# Tuning an antibody against a Clostridium ATP synthase subunit

The target was an ATP synthase delta/epsilon chain alpha-helix domain-containing protein from Clostridium, or possibly one domain of it. The binder was an antibody Fv.

Target sequence: MSSTFKMQIITPEKTAFDGDIQSITVQTGEGYIELMARHESILLKTLPTIAKVILGDGTKAEYFISGGIAKFEGNELKLCVGALETKEDIDLGRAKEAKDRAEKRLKESNWNEKRAQAALQRSILRIRLKEQ

Starting design: VH: EVQLVESGGGLIQPGGSLRLSCAASGLWVFLSYMSWVRQAPGKGLEWVSVIDTDGNTSYADSVKGRFTISRDNSKNTLYLQMNSLRAEDTAVYYCARDKDDGDSWGQGTLVTVSS VL: DIQMTQSPSSLSASVGDRVTITCQASQDIGDSLNWYQQKPGKAPKLLIYDATHLETGVPSRFSGSGSGTDFTFTISSLQPEDIATYYCQQDHRLPLTFGQGTRLEIK

A model of the two together, with the target as the first chain:
């Protein structure tokens, strides 16, 4: 039996996840990190990604998470993110429209090219989760 | 529900200082491009400043060197420190989330700079 | 800096009229042009983004067109609740700049 730890994923609107899990993989500026029970204390900025979770019962789940902050301390993980979405939460049509808009802005030169690239990345991740 | 609530406006003499606050709920300030926009009485809108998600800041020339935008992520609050205030800084000051993060505006706080 | 020039500065129209407001940028901004509505005593509200895209929840009587330097905002059939001042705003380059506004009144 794999050890578990408590995870909360908090959006501005609500606590979107609250439960015990075996592991979660998230993306950081330095690459992917897997957080497991008794991981050392860490505070880090997370990037948008398809987070891979092994739930307490060993079931695998995948969520789109937008960027945020992760704090692991005392065998507990708190993730404050902009959004948490399952495959069922995602509207493929809207995600494709968001992708097309981001691509157009990159070609037309915008005051913040970095944010247009970030919007593109989020839309690609949503489409990927929805279509897999 | 998204809410942005400005505070800290008031009457101040020229050369004085004020700090405006914008308390946010329903959004994370640190994940948003946040701006201050002002409107002099009976006049149009004027962009003042922006802070991006990395904390980089930019200012209108009219306020550069006198105003400082900042945030406190633990309080989910945006700030505008206004120093060396002038009569032409008299305006309603709005905090606003950039449209690309979702259009949201507070109701504004009035700053009056007068002797 | 990119200057935004709106025309007209004020406008009176009857309920049901088609209303047109124009906005000209001092240099090419592609489609990086937004339209805001500000009702008396209220904060601005986004209606149209990226020149032509209707914001969620905005009635379909509002529309935008144009690219480059010349942009148009249209209300196809004016309603009493459309009394407001309308602003164009470019977000192509900092500093972000607004037009001077168009005050719309009902005859």
């Amino acid at each position: 039996m794999s050890s578990t730890f408590k995870m909360q994923i908090i959006t501005p609107e609500k606590t979107a996840f609250d439960g015990d899990i075996q592991s979660i993989t998230v993306q950081t500026g330095e690459g992917y990190i897997e957080l497991m029970a008794r991981h050392e204390s860490i505070l880090l900025k997370t990037l948008p990604t398809i987070a891979k979770v092994i739930l307490g019962d060993g079931t695998k789940a995948e969520y789109f998470i937008s960027g945020g902050i992760a704090k692991f301390e005392g065998n507990e993980l708190k993730l404050c993110v902009g959004a948490l979405e399952t495959k069922e939460d995602i509207d493929l049509g809207r995600a494709k429209e968001a992708k097309d808009r981001a691509e157009k802005r990159l070609k037309e030169s915008n005051w913040n090219e970095k944010r247009a690239q970030a919007a593109l990345q989020r839309s690609i991740l949503r489409i990927r989760l929805k279509e897999q | 529900e998204v809410q942005l609530v400005e505070s800290g406006g008031g009457l101040i003499q020229p050369g004085g200082s004020l700090r405006l606050s914008c308390a946010a709920s329903g959004l994370w300030v640190f994940l948003s491009y946040m701006s201050w926009v002002r409107q002099a009485p009976g006049k149009g809108l004027e962009w003042v400043s922006v802070i991006d998600t990395d904390g980089n800041t930019s200012y209108a020339d009219s306020v550069k060197g006198r105003f400082t935008i900042s945030r406190d992520n633990s309080k989910n609050t945006l700030y505008l420190q206004m120093n060396s205030l002038r009569a032409e800084d008299t305006a309603v000051y709005y905090c606003a989330r950039d449209k690309d993060d979702g259009d949201s505006w507070g109701q504004g706080t009035l700053v009056t700079v007068s002797s | 800096d990119i200057q935004m020039t709106q025309s007209p500065s004020s406008l009176s129209a009857s309920v049901g009229d088609r209303v047109t407001i124009t906005c000209q940028a001092s240099q090419d901004i592609g489609d990086s042009l937004n339209w805001y509505q500000q009702k008396p005593g209220k904060a601005p509200k986004l209606l149209i983004y990226d020149a032509t895209h209707l914001e969620t929840g905005v009635p379909s009587r509002f529309s935008g067109s144009g690219s480059g330097t010349d942009f148009t905002f249209t209300i196809s059939s004016l309603q009493p609740e459309d009394i407001a001042t309308y602003y164009c705003q470019q977000d192509h380059r900092l500093p972000l700049t607004f037009g001077q506004g168009t005050r719309l009144e009902i005859k």

Numbering runs sequentially along each chain rather than following an antibody scheme. Antibody residues carry a VH or VL label, and unlabelled residues belong to the target.

The site had two parts. On a patch of strands and loops, including Ile10 to Pro12, Gly67 to Ile69, Cys80 and Val81, sat the hydrophobic side chains of CDR-H1. Other antibody loops met a positively charged helical region bearing Arg101, Lys104, Arg105, Lys114 and Arg115, along with a loop running from Glu108 to Trp111.

All structures and effects on binding described here were computed, not measured. Each trial made one or two swaps in the best design so far, called the baseline.

## Trial 1: VH Ser58 to Tyr and VL His92 to Arg

VH Ser58, in CDR-H2, had no lasting contact with the target. VL His92, in CDR-L3, hydrogen-bonded to the backbones of Ser109 and Trp111. With Tyr and Arg in their places, engagement with the target was predicted to intensify, and the pair entered the baseline.

VH Tyr58 lay against Trp111. VL Arg92 kept the backbone bond to Trp111 and reached Glu108, forming a salt bridge and bonding to its backbone, while VL Arg93 took over the bond to Ser109. VH Asp100 lost a salt bridge to Arg105. Either swap could have supplied the gain.

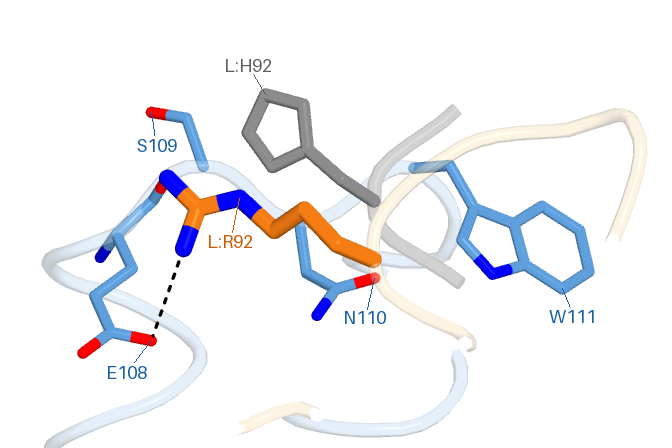
VL His92 to Arg beside Glu108, Ser109 and Trp111, with the old side chain in gray, the new one in orange and target residues in blue. The close-ups each come from a single predicted structure, whose polar contacts are dashed; the text counts only contacts that most of the models share.

## Trial 2: VH Gly26 to Pro and VL Ser32 to Asp

VH Gly26, in CDR-H1, only grazed Pro12, and VL Ser32, in CDR-L1, brushed Arg105 and Asn110. In terms of predicted binding, the swaps to Pro and Asp were a large step backward.

The variant could not be placed reliably on the target. Proline may have distorted its loop, or aspartate may have been repelled by nearby Glu108, but the effects could not be separated.

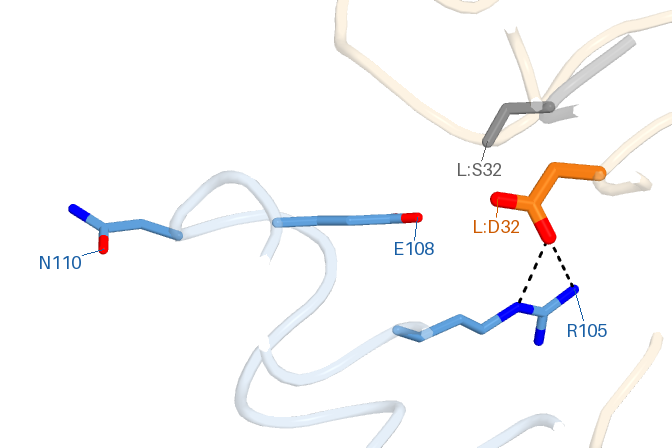
VL Ser32 to Asp, with Arg105, Glu108 and Asn110.

## Trial 3: VL Ser32 to Glu

The same serine, at the fringe of Arg105 and Asn110, became glutamate. The swap was predicted to be detrimental to binding and was dropped.

VL Glu32 sat close to the like-charged Glu108. VL Arg92 no longer packed against that residue, and VL Arg93 lost its bond to Ser109. Repulsion probably unsettled this loop, even though the surrounding surface was largely positive.

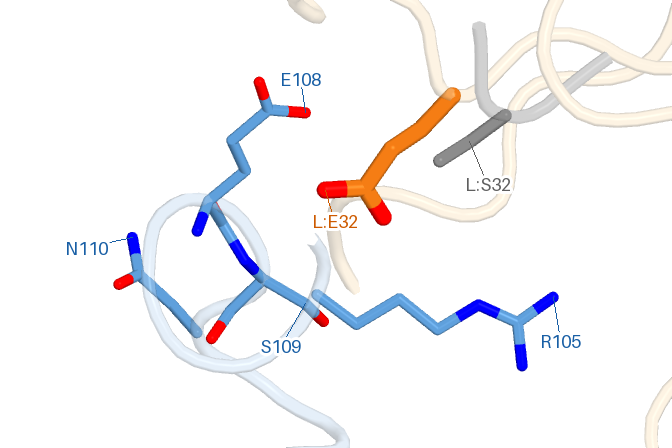
VL Ser32 to Glu, with Arg105, Glu108, Ser109 and Asn110.

## Trial 4: VH Gly26 to Asn

VH Gly26, with its faint contact to Pro12, was changed alone to asparagine. The variant's modelled engagement faded sharply, so glycine stayed.

No dependable complex emerged to explain why. Glycine can fit tight spaces and unusual backbone angles, so it may have mattered more for the shape of CDR-H1 than for any contact.

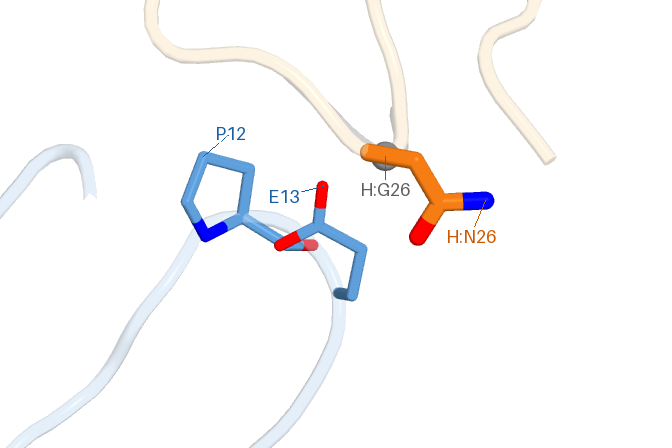
VH Gly26 to Asn, near Pro12 and Glu13.

## Trial 5: VH Leu31 to Lys and VH Asp54 to Thr

VH Leu31, in CDR-H1, rested on Gly67, Gly68 and Val81, while VH Asp54, in CDR-H2, formed a salt bridge with Lys114. For computed binding, Lys and Thr together were a major setback, and neither was kept.

The new contacts were too uncertain to read. Placing a charge on a nonpolar patch and removing a lysine's partner were both plausible costs.

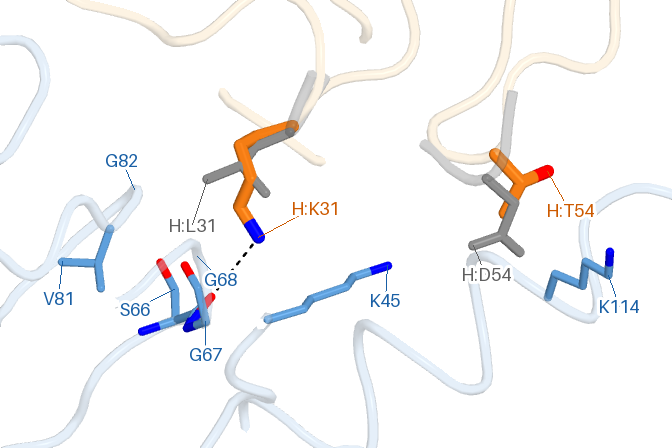
VH Leu31 to Lys and VH Asp54 to Thr, with Lys45, Gly67, Gly68, Val81 and Lys114.

## Trial 6: VH Gly26 to Val and VH Trp28 to Tyr

Both swaps fell in CDR-H1. VH Gly26 skimmed Pro12, whereas VH Trp28 spread across Ile10, Thr11, Pro12 and Cys80 and hydrogen-bonded to the Val81 backbone. The pair was predicted to be highly detrimental, and the baseline held.

With no trustworthy arrangement to inspect, both swaps remained suspects. Branched valine restricts a backbone, and tyrosine reproduces neither tryptophan's broad ring nor the position of its hydrogen-bond donor.

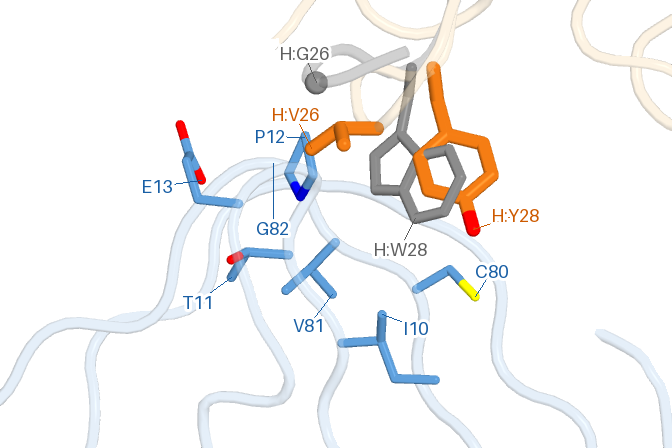
VH Gly26 to Val and VH Trp28 to Tyr, overlaid on the baseline complex near Ile10 to Glu13 and Cys80 to Gly82.

## Trial 7: VH Asp100 to Leu

VH Asp100, in CDR-H3, formed a salt bridge with Arg101 and leaned on Arg115. With leucine there, engagement was expected to weaken greatly, and the swap was discarded.

VH Leu100 still lay against Arg115 but could not pair with Arg101. Since the two side chains are similar in shape, the missing negative charge was the likely cause.

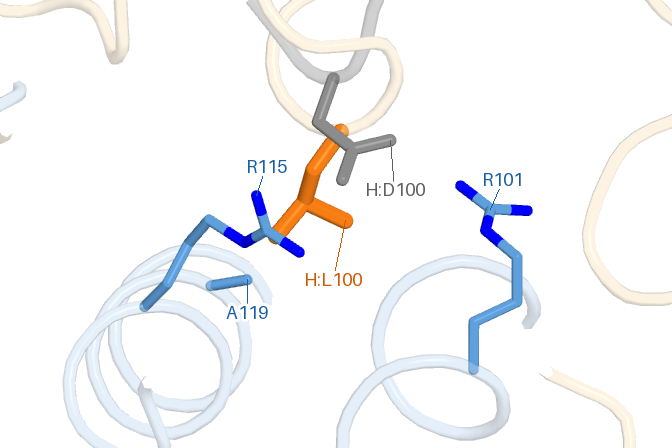
VH Asp100 to Leu, with Arg101, Arg115 and Ala119.

## Trial 8: VH Asp54 to Tyr and VH Asp101 to Ala

VH Asp54 paired with Lys114, and VH Asp101, in CDR-H3, paired with Arg115. In predicted binding, the Tyr and Ala variant fell far behind the baseline and was set aside.

Its position on the target was unresolved. Removing acids that faced a basic surface may have hurt, as may tyrosine's bulk.

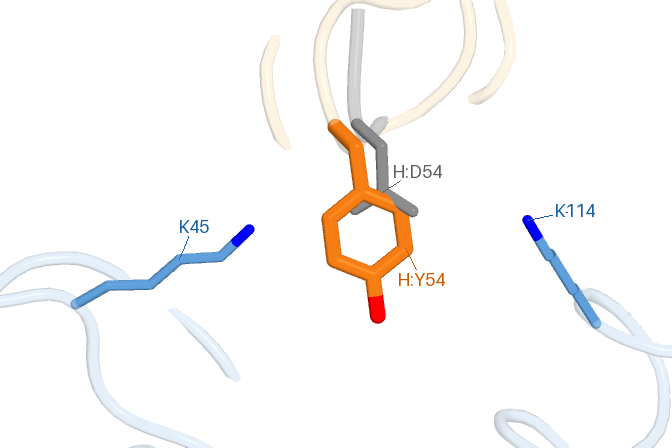
VH Asp54 to Tyr, near Lys45 and Lys114.

## Trial 9: VH Tyr33 to Phe

VH Tyr33, in CDR-H1, nestled against Trp111, Asn112 and Arg115. Swapping in phenylalanine, the same ring without the hydroxyl, was computed to be detrimental, so tyrosine remained.

The ring kept Trp111 and Arg115 but touched Lys114 instead of Asn112. Lys114 switched partners from VH Asp54 to VH Asp52, and Arg115 lost its bridge to VH Asp101 while coming near the positive VH Lys99. The hydroxyl may have helped keep this charged network aligned.

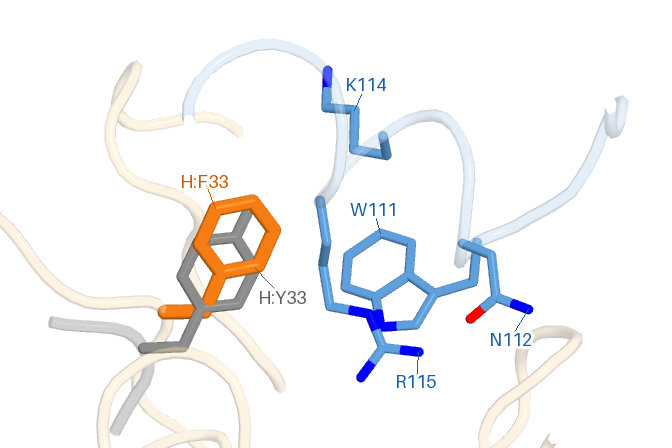
VH Tyr33 to Phe, with Trp111, Asn112, Lys114 and Arg115.

## Trial 10: VH Trp28 to Tyr and VL Arg92 to Phe

VH Trp28 covered Ile10 to Pro12 and Cys80 and bonded to Val81, while VL Arg92 held Glu108 and the Trp111 backbone. With Tyr and Phe substituted, predicted engagement dropped steeply, and the baseline was unchanged.

VH Tyr28 retained only Cys80. VL Phe92 kept the backbone bond and touched Glu108 and Asn110, but offered no salt bridge. VH Asp100 also parted from Arg101. Both parts of the site lost contacts, so neither swap could be singled out.

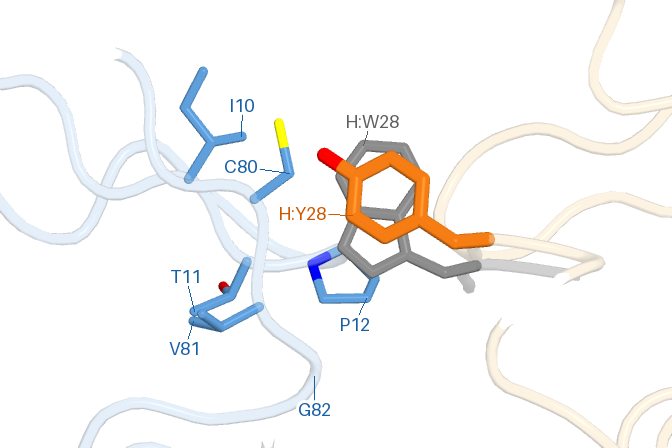
VH Trp28 to Tyr, with Ile10, Thr11, Pro12, Cys80 and Val81.

## Trial 11: VH Trp28 to Leu

Here the tryptophan spanning Ile10 to Pro12 and Cys80 was replaced on its own. In terms of modelled binding, leucine was a long step backward and was not kept.

No reliable structure resulted. Leucine is smaller and its side chain cannot bond to the Val81 backbone, which suggested that hydrophobicity alone was not enough.

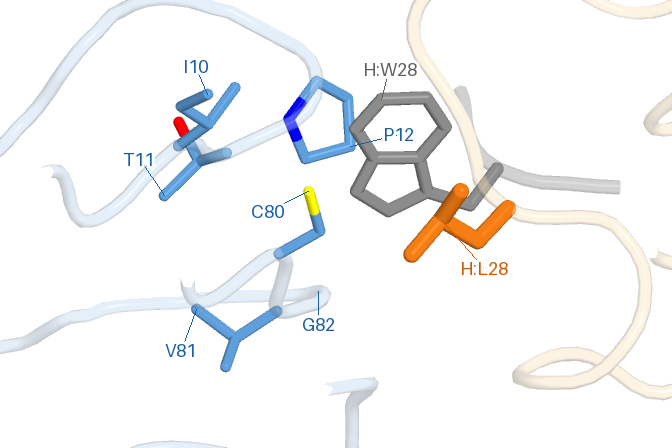
VH Trp28 to Leu, with Ile10, Thr11, Pro12, Cys80 and Val81.

## Trial 12: VL Asp91 to Tyr

VL Asp91, in CDR-L3, hydrogen-bonded through its backbone to Trp111. Tyrosine was predicted to be beneficial for binding, and this variant became the baseline.

VL Tyr91 made only glancing contact with Arg101, Arg105, Asn110 and Trp111, too little to explain the gain. The benefit may have been indirect: VL Ser32 bonded to Asn110, VL Tyr49 met Arg101, and VH Lys99 no longer sat near that arginine's like charge. VH Asp101, however, lost its bridge to Arg115.

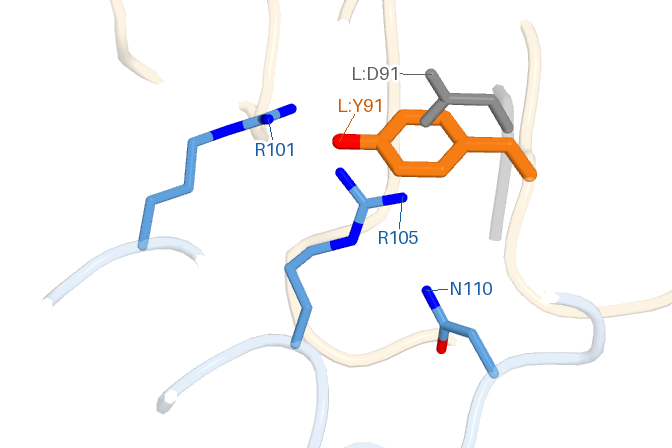
VL Asp91 to Tyr, with Arg101, Arg105 and Asn110.

## Trial 13: VL Arg93 to Gln

VL Arg93, also in CDR-L3, hydrogen-bonded to the Ser109 backbone. The glutamine variant's engagement was predicted to fade, so arginine stayed.

VL Gln93 lost that bond and merely brushed Trp111. VH Asp101 regained Arg115, apparently without making up the difference. Arginine's longer reach probably helped hold the target's loop.

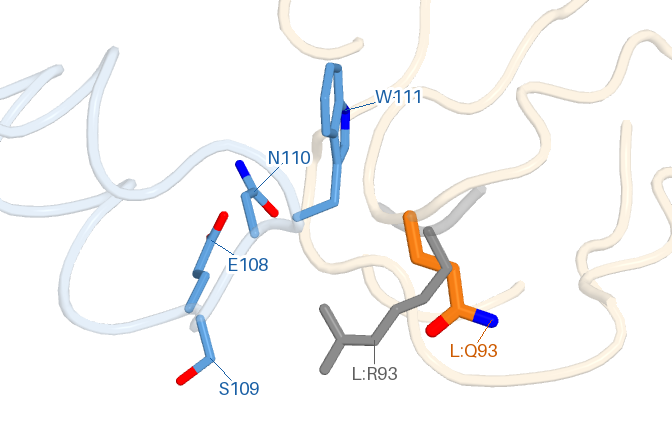
VL Arg93 to Gln, beside the loop from Glu108 to Trp111.

## Trial 14: VH Asp100 to Ser and VL Leu94 to Phe

In this baseline, VH Asp100 formed salt bridges with Arg101 and Arg115, and VL Leu94, in CDR-L3, rested on Trp111. For computed binding, Ser and Phe together were a heavy loss, and both were dropped.

VH Ser100 scarcely reached Arg115 and Arg122. VL Phe94 still met Trp111, but VH Tyr58 no longer did. The result fitted the need for charge suggested by VH Leu100, although crowding around Trp111 may have contributed.

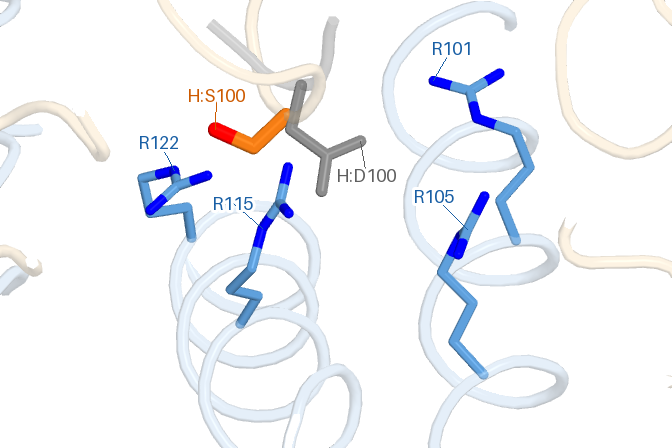
VH Asp100 to Ser, with Arg101, Arg105, Arg115 and Arg122.

## Trial 15: VH Gly26 to Phe

VH Gly26, now lightly touching Pro12 and Glu13, became phenylalanine. The swap was predicted to be strongly detrimental, leaving the baseline as it was.

As with every variant that replaced this glycine, the complex could not be modelled with confidence. Such different side chains faring alike pointed to a constraint of space or backbone shape.

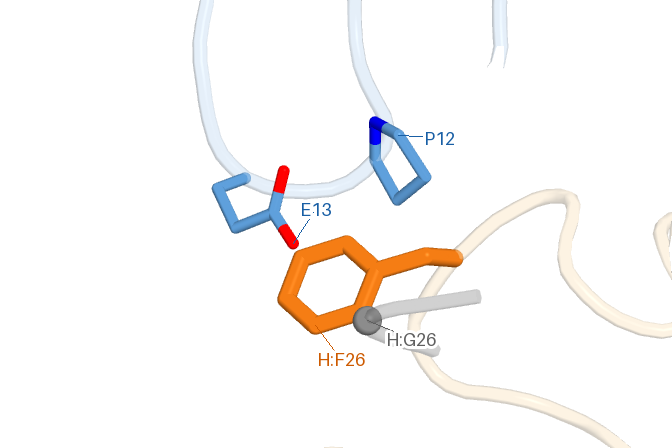
VH Gly26 to Phe, overlaid on the baseline complex beside Pro12 and Glu13.

## Trial 16: VL Ser32 to Tyr and VL Arg92 to His

VL Ser32 hydrogen-bonded to Asn110, and VL Arg92 contacted Glu108 and the Trp111 backbone. With tyrosine at the first position and the original histidine at the second, modelled engagement intensified. Both swaps joined the baseline.

VL Tyr32 settled among Arg105, Glu108, Asn110 and Asn112, hydrogen-bonding to Glu108 and Asn110. VL His92 bonded to Asn110 and kept the Trp111 backbone bond, while VL Tyr91 gained Asn112. Some packing was lost elsewhere. A neutral ring with a hydroxyl plausibly suited a spot where acids had not, though the trial did not isolate its contribution.

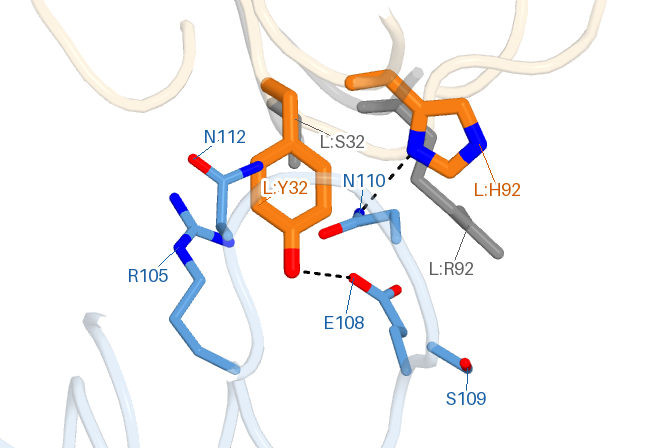
VL Ser32 to Tyr and VL Arg92 to His, with Arg105, Glu108, Asn110 and Asn112.

## Trial 17: VL Asp31 to Glu

VL Asp31, in CDR-L1, formed salt bridges with Lys104 and Arg105. In terms of predicted binding, lengthening it to glutamate was a step backward, and aspartate was retained.

VL Glu31 paired only with Lys104. The hydrogen bonds from VL Tyr32 to Glu108 and from VL His92 to Asn110 also disappeared. With the charge unchanged, the extra length probably disturbed the local fit.

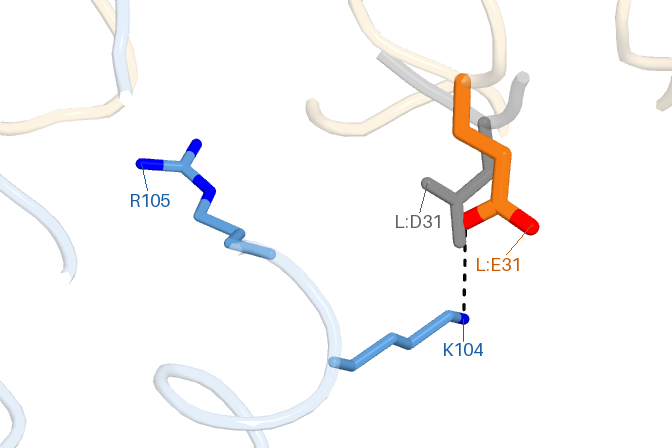
VL Asp31 to Glu, with Lys104 and Arg105.

## The final design

The best design came from trial 16 and was predicted to bind far better than the start, with a confidently modelled interface. It carried VH Ser58 to Tyr, VL Ser32 to Tyr and VL Asp91 to Tyr, while VL position 92 had returned to histidine.

Final design: VH: EVQLVESGGGLIQPGGSLRLSCAASGLWVFLSYMSWVRQAPGKGLEWVSVIDTDGNTYYADSVKGRFTISRDNSKNTLYLQMNSLRAEDTAVYYCARDKDDGDSWGQGTLVTVSS VL: DIQMTQSPSSLSASVGDRVTITCQASQDIGDYLNWYQQKPGKAPKLLIYDATHLETGVPSRFSGSGSGTDFTFTISSLQPEDIATYYCQQYHRLPLTFGQGTRLEIK

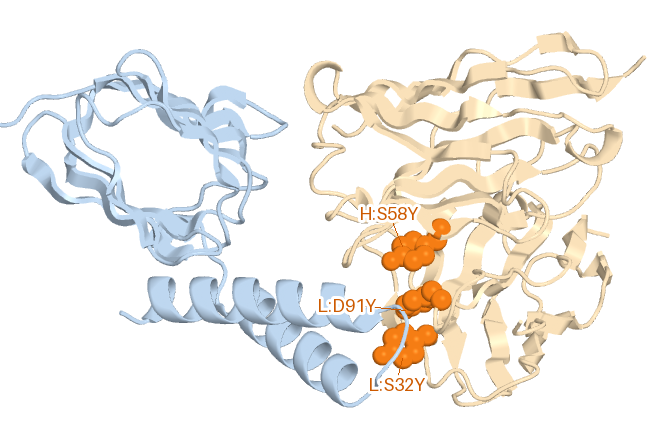
The final complex, with the target in pale blue, the antibody in pale orange and side chains that differ from the start as orange spheres.

## What this target wants from a binder

On the strand-and-loop patch, the predictions favored VH Trp28, a broad ring that also bonded to the Val81 backbone, alongside hydrophobic VH Phe30 and VH Leu31. They also favored keeping VH Gly26, however little it touched.

Against the basic helices, they favored well-placed aspartates, most clearly VH Asp100 for Arg101 and VL Asp31 for Lys104 and Arg105. VH Asp52, VH Asp54, VH Asp98 and VL Asp50 supplied further salt bridges.

Around Trp111, the preferred design packed VH Tyr33, VH Val50, VH Tyr58 and VL Leu94. The neighboring polar residues were met by rings and hydrogen bonds from VL Tyr32, VL Tyr91 and VL His92.

The predictions argued against an acid at VL 32 beside Glu108, a neutral residue at VH 100 and a smaller side chain at VH 28. Even modest changes, such as removing the VH Tyr33 hydroxyl, lengthening VL Asp31 or trading VL Arg93 for glutamine, were expected to weaken binding.